# Minibinder design against enoyl-CoA hydratase

Target sequence: MRIFNNVRELKAAVGEHLGYTEWRRITQERVNLFADATDDHQWIHVDVDKAKEGPFGGTIAHGYLSLSLLPSFMTELVRVDGLAMGINYGLNKVRFPAPVPVGALIRAGAELVDVKGTPSGYLSNMRLTIEAEGQKRPVCIAETLSLYVPVPDESS

Starting binder, 66 residues: SEEEYDFDASEEEEEERMAEEIEVAKELVEIWKNGKDREGMKELMEEANEEGLDYTEALEQLLRDN

Co-folded model of the target and the binder:
């Protein structure tokens, strides 16, 4: 985990790679829970028997399941101190270059692309790349936007 | 390398890739429907991967109706 004592240290690290999370297994049980939560029960995600004979050779996770893990991956990768608040502001570009086979181990790496000042604080852009063990192509690439609102500086 | 994914590709490059990705996905569905030739599907997937094509989302969409 990379720890920045304030937003100034974060801004100075623009262009750096922030490291990798630990590996996490994507289980069929988790995929089924996500299907229930999102009302997406397409057979490629939840029908193990049919999916074994399908083009992927087994069930695959929803692309959006991988994306939904970004806040959890971010918590493992980065902490910024000196804040009144941090806001998950949204996303820029997102792509899903390869499927996530159920049972795969995934992890995220992050690159700090940019940090810019705004009237409300500092808007960071981090590119997270989610990879599956044994696959050369990533399963998700996303630019995630965090708005960091620093605590007021009383002495200046 | 043959499996590099270019996230920063230009809009024109992305549009060309999308057309090829859709065609690969259609071919995969046809192979699967016509006998589930696992070796033929694997070969096509490997060729598309070598060309940097991301056919997964198109394939998922085509399979949604079947």
């Amino acid at each position: 985990m990379r720890i920045f004592n304030n937003v100034r240290e974060l801004k100075a690290a623009v262009g750096e790679h922030l490291g990798y999370t630990e590996w996490r297994r994507i289980t069929q049980e988790r995929v089924n829970l996500f299907a229930d939560a999102t009302d997406d029960h397409q057979w490629i995600h939840v029908d193990v028997d049919k999916a074994k004979e399908g083009p992927f050779g087994g069930t695959i996770a929803h692309g959006y399941l991988s994306l939904s893990l970004l806040p959890s991956f971010m918590t493992e990768l980065v902490r910024v101190d000196g804040l009144a608040m941090g806001i998950n502001y949204g996303l820029n570009k997102v792509r899903f270059p390869a499927p996530v086979p159920v049972g795969a181990l995934i992890r995220a790496g992050a690159e700090l692309v940019d940090v810019k000042g705004t009237p409300s604080g500092y808007l960071s852009n981090m590119r997270l790349t989610i990879e599956a063990e044994g696959q050369k192509r990533p399963v998700c690439i996303a630019e995630t936007l965090s708005l960091y609102v620093p605590v007021p500086d009383e002495s200046s | 390398s043959e499996e590099e994914y270019d996230f920063d590709a230009s809009e024109e490059e992305e549009e060309e890739r999308m057309a090829e990705e859709i065609e690969v996905a259609k071919e995969l569905v046809e192979i699967w429907k016509n006998g589930k030739d696992r070796e033929g599907m694997k070969e096509l997937m490997e060729e598309a991967n070598e060309e940097g094509l991301d056919y997964t989302e198109a394939l998922e969409q085509l399979l949604r109706d079947n």

The site on the hydratase includes a helix and loop region (Gln42, Trp43, Ile44, Glu53, Pro55, Phe56), strands bearing Lys93, Arg95, Arg127 and Ile141, and loops around Pro97 and Arg137. All structures and binding outcomes here are computed from modeled complexes, not measured. Each design mutates the running best, initially the starting binder.

## E3P/F7Y

Predicted binding of E3P/F7Y is indistinguishable from that of the running best, which stays in place. In binder helix 1, Pro3 gives up the contact Glu3 makes with target Lys136. Tyr7 keeps the packing of Phe7 against target Lys93, Arg95, Arg127, Ile141 and Glu143, and adds a hydrogen bond to the Lys93 backbone without evident gain.

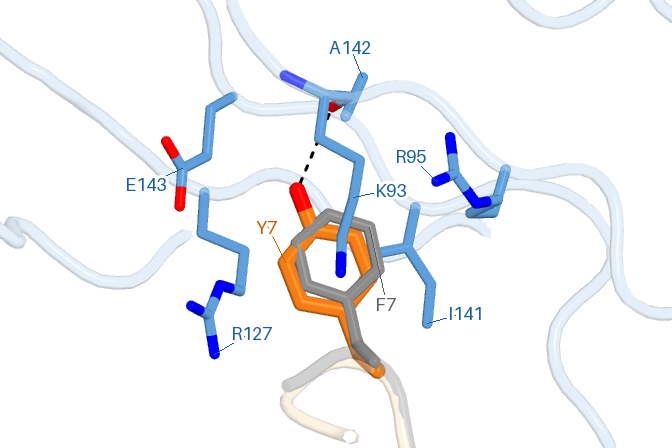
F7Y near target Lys93, Arg95, Arg127 and Ile141, with the old side chain gray, the new one orange and target residues blue. Only one of the repeated predictions is pictured each time, with dashes for its possible hydrogen bonds; the text goes by what most predictions agree on, which may be fewer bonds.

## E3M/L63N

Carrying E3M/L63N, the binder is predicted to bind less well, and no reliable complex emerges. Leu63 in binder helix 4 normally rests on target Trp43, Ile44 and Pro55. Polar asparagine probably suits this hydrophobic patch poorly, though Met3 may also contribute.

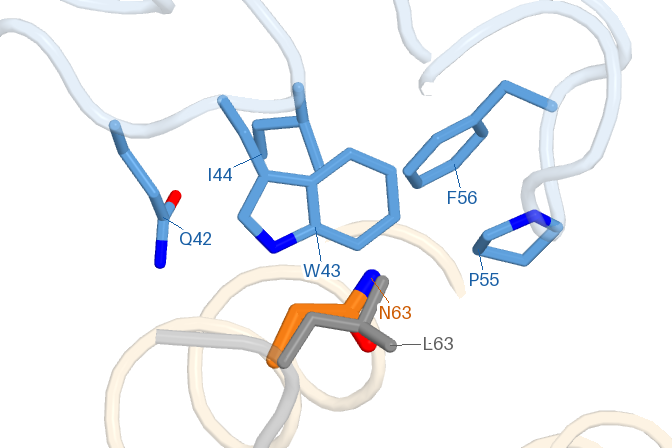
L63N beside target Trp43, Ile44 and Pro55.

## L59D/E60N

Modeled binding for L59D/E60N seems weaker than for the running best, and the pose is uncertain. In binder helix 4, Leu59 covers target Pro55 and Phe56, while Glu60 lies against Ile44, Phe56 and Ile60. Burying aspartate's charge there would be costly, and asparagine has less reach than glutamate.

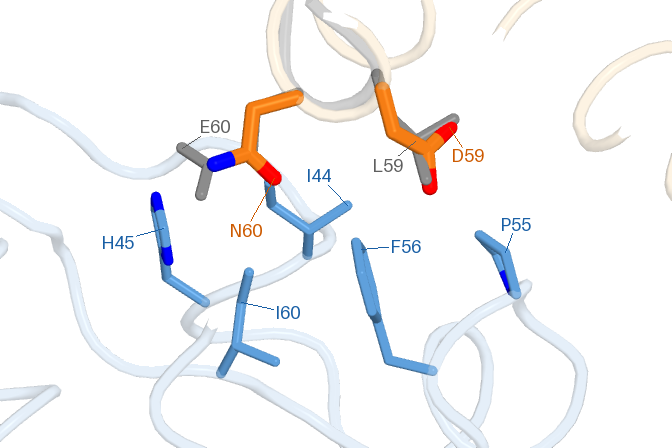
L59D/E60N with target Ile44, Pro55, Phe56 and Ile60.

## D8R/E60L

With D8R/E60L, the binder likely ranks alongside the running best and does not replace it. Arg8 loses the salt bridge from Asp8 to target Arg127, but also removes a negative charge near Glu143. Leu60 keeps the backbone hydrogen bond to target Gln42 and the packing on Ile44 and Ile60, dropping Phe56. Elsewhere, binder Asp54 gains a salt bridge to target Arg137 and binder Glu14 loses one to Arg95, so the changes may offset.

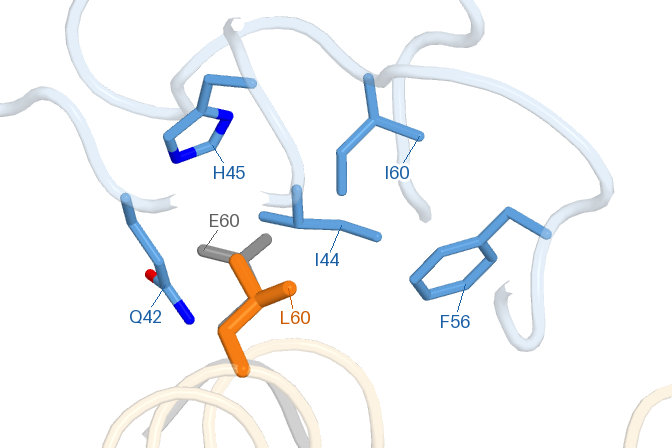
E60L with target Gln42, Ile44, Phe56 and Ile60.

## F7W/L63D

F7W/L63D hurts predicted binding and leaves no dependable pose. Tryptophan may be too bulky for the place Phe7 occupies on the target strands, and Asp63 brings a charge to the patch around target Trp43. Either could explain the loss.

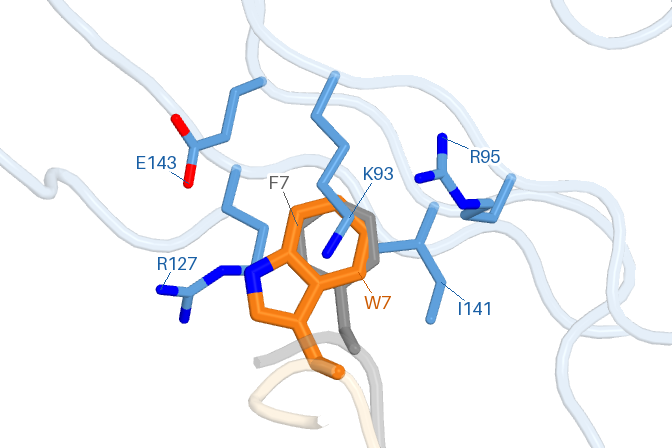
F7W with target Lys93, Arg95, Arg127 and Ile141.

## F7Q/L59Y

Introducing F7Q/L59Y lowers the expected affinity, and the binder cannot be placed with confidence. Gln7 lacks the flat ring that lies against the target's long lysine and arginine side chains. Tyr59 adds bulk and a hydroxyl where leucine meets target Pro55 and Phe56. The two effects cannot be separated.

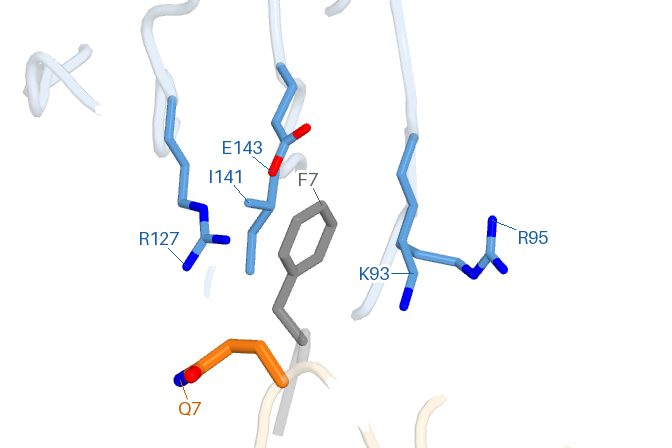
F7Q, laid onto the earlier design's pose, with target Lys93, Arg95, Arg127 and Ile141.

## L59F/E60L

Set against the running best, L59F/E60L is indistinguishable in predicted binding and is not kept. Phe59 still packs on target Pro55 and Phe56, and Leu60 on Phe56 and Ile60, although binder Trp32 and Arg38 lose their hydrogen bonds to the target backbone. Position 59 thus appears to accept a larger side chain that is purely hydrophobic.

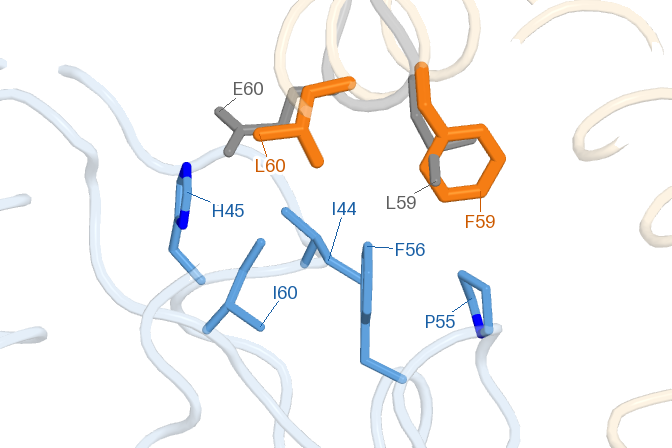
L59F/E60L with target Ile44, Pro55, Phe56 and Ile60.

## R38Y/E57Q

Carrying R38Y/E57Q, the binder improves in predicted binding and becomes the running best. In binder helix 3, Arg38 hydrogen-bonds to the backbone of target Gly54; Tyr38 bonds to the Glu53 backbone instead and also packs against that residue. Gln57 in helix 4 retains the contact with target Phe96 while shedding a charge. Both are plausible gains, and neither is tested alone.

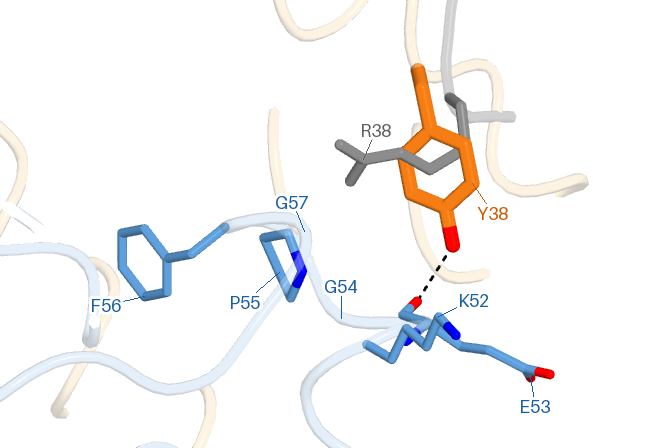
R38Y beside target Glu53, Gly54 and Pro55.

## E3A/N66Q

Modeled binding for E3A/N66Q seems stronger than for the running best, so both mutations are carried forward. Ala3 loses the contact with target Lys136, and the C-terminal Gln66 keeps the backbone hydrogen bond of Asn66 to target Lys50. Binder Thr56 gains packing on target Phe56, while binder Asn49 loses a hydrogen bond to Arg137. These contacts do not clearly explain the gain.

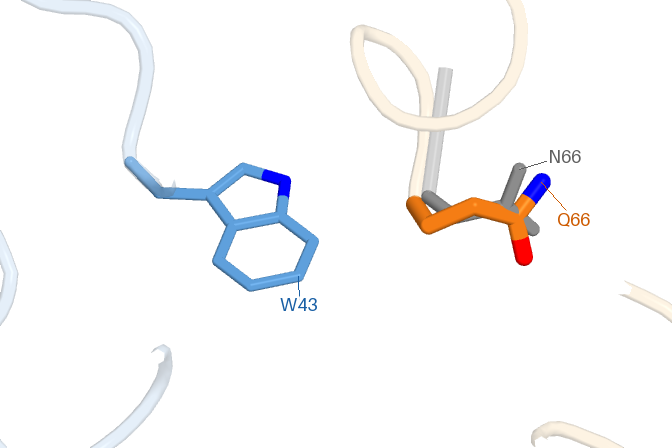
N66Q near target Trp43.

## L53Q/D54N

With L53Q/D54N, the binder likely ranks below the running best. In the binder loop before helix 4, Gln53 forms a backbone hydrogen bond to target Arg137, which Leu53 only grazes. Asn54 stays on target Pro97 and bonds to the Phe96 backbone, but lacks the salt bridge from Asp54 to Arg137. Binder Glu14 also loses its pairing with target Lys93. The new hydrogen bonds apparently do not make up for the lost charge pairs.

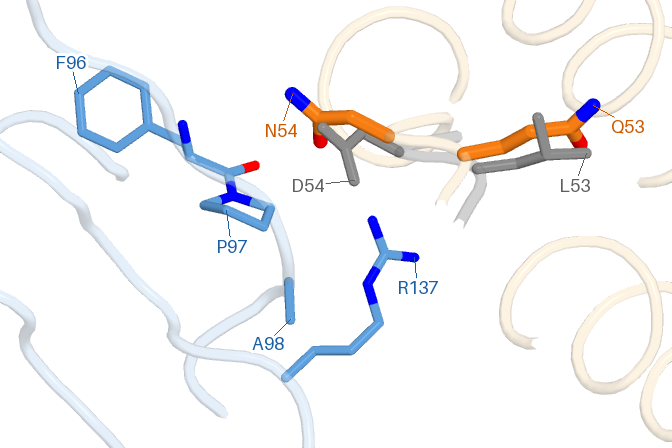
L53Q/D54N with target Phe96, Pro97 and Arg137.

## E14M/R64H

E14M/R64H hurts computed binding. Glu14 in binder helix 2 forms salt bridges with target Lys93 and Arg95, which neutral Met14 merely brushes. At the end of helix 4, His64 keeps the packing on target Gln42 but loses the salt bridge from Arg64 to Asp40. Binder Lys36 also parts from target Glu53, so weaker charge pairing is a likely cause.

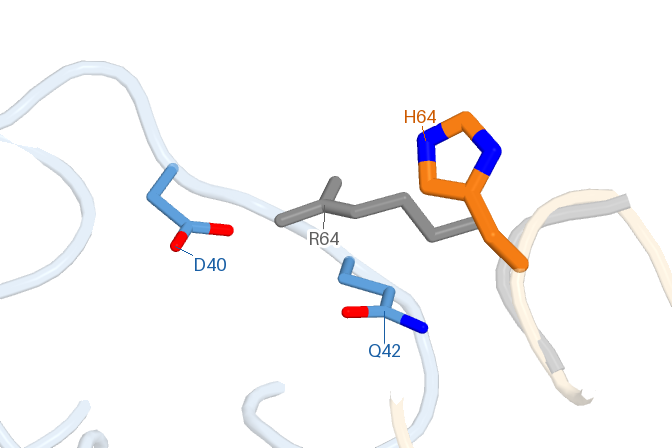
R64H with target Asp40 and Gln42.

## E4M/E14G

Introducing E4M/E14G lowers the predicted affinity. Binder Met4 gains a backbone hydrogen bond to target Arg137, which Glu4 hardly reaches. Gly14 loses both salt bridges and may also loosen helix 2. Two weaker designs now share the removal of Glu14, suggesting that an acid suits this basic patch.

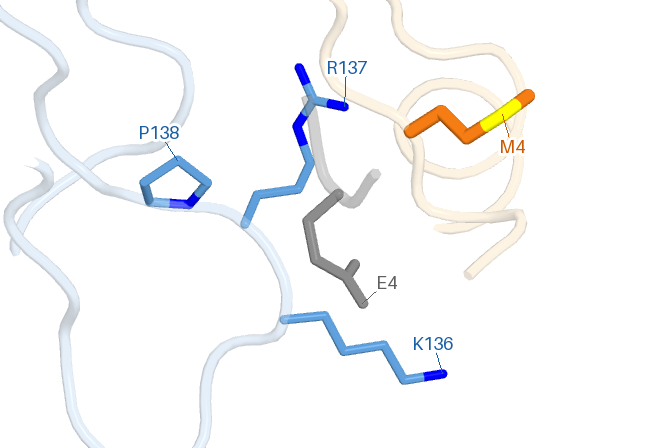
E4M with target Lys136, Arg137 and Pro138.

## Y5A/E27K

Set against the running best, Y5A/E27K is far superior in predicted binding and takes its place. Ala5 gives up the packing of Tyr5 on target Arg95, Pro97, Pro138 and Ile141, and position 27 in helix 2 has no stable target contact before or after. Binder Asp6 gains a salt bridge to target Arg137 and binder Thr56 reaches Ala98, though Glu14 loses Lys93. Removing the ring may let the binder settle differently, or Lys27 may help by offsetting its negative charge. The contacts alone do not explain so large a gain.

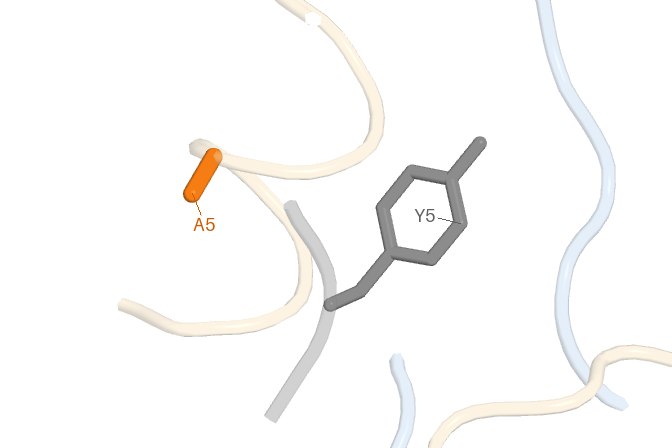
Y5A, with the old binder laid onto the new pose and no target residue close enough to draw.

## Y38W/M41F

Carrying Y38W/M41F, the binder is severely impaired in predicted binding. Trp38 loses the hydrogen bond and packing that Tyr38 makes with target Glu53, and only skims the loop. Phe41 packs on target Pro55 as Met41 does, but binder Met45 loses that contact. The larger rings may keep helix 3 from seating closely.

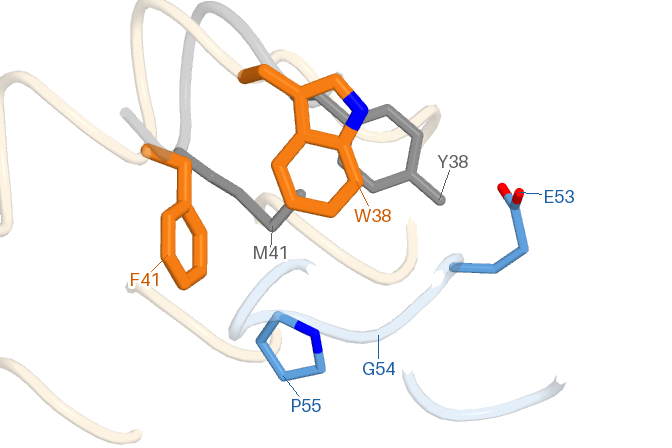
Y38W/M41F with target Glu53, Gly54 and Pro55.

## E2H/W32F

Modeled binding for E2H/W32F seems much weaker than for the running best. Binder His2 loses the salt bridge from Glu2 to target Lys136. In helix 2, Phe32 still covers target Gly54 and Pro55 but no longer reaches Trp43. It also lacks the ring NH with which Trp32 can bond to the Glu53 backbone. Binder Glu60 and Leu63 both lose target Phe56, suggesting that Trp32 helps support the neighboring interface.

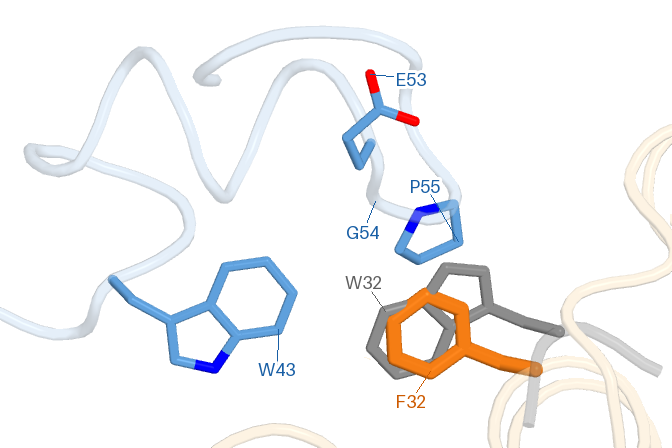
W32F with target Trp43, Glu53, Gly54 and Pro55.

## Q57M/L63Q

With Q57M/L63Q, the binder likely ranks far below the running best, and no trustworthy pose is found. Met57 replaces the glutamine against target Phe96, and Gln63 replaces the leucine against Trp43, Ile44, Pro55 and Phe56. Every polar replacement of Leu63 accompanies an uncertain pose, which points to this position, although each comes with a second mutation.

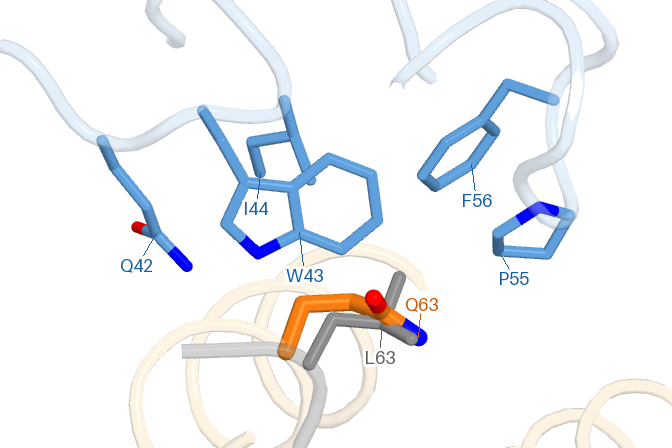
L63Q with target Trp43, Ile44, Pro55 and Phe56.

## Final design

The best design is the one produced by Y5A/E27K. It carries E3A/Y5A/E27K/R38Y/E57Q/N66Q, has a confidently modeled interface and is predicted to bind far better than the starting binder.

Final sequence: SEAEADFDASEEEEEERMAEEIEVAKKLVEIWKNGKDYEGMKELMEEANEEGLDYTQALEQLLRDQ

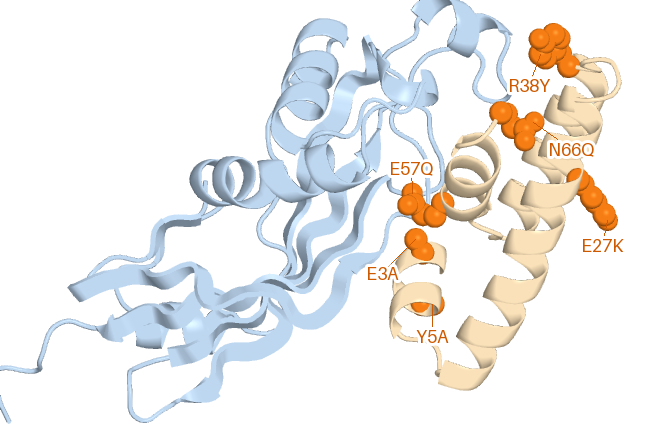
The final complex, with the target pale blue, the binder pale orange and side chains that differ from the start as orange spheres.

## What the target wants from a binder

The predictions favor hydrophobic cover over target Trp43, Ile44, Pro55 and Phe56, supplied by binder Trp32, Met41, Leu63 and leucine or phenylalanine at 59. Binder Trp32 and Tyr38 also hydrogen-bond to the target Glu53 backbone. On the strands, phenylalanine or tyrosine suits binder position 7, while position 60 accepts glutamate or leucine.

The target's basic residues appear to favor acidic partners: binder Glu2 for Lys136, Glu14 for Arg95, and Asp6 and Asp54 for Arg137. The best design also has alanine at 3 and 5, lysine at 27 and glutamine at 57 and 66.

The predictions disfavor polar side chains at binder positions 59 and 63, larger rings at 38 and 41 together, a smaller ring at 32, and loss of the acids at 14 and 54. Because all mutations come in pairs, these preferences remain inferences.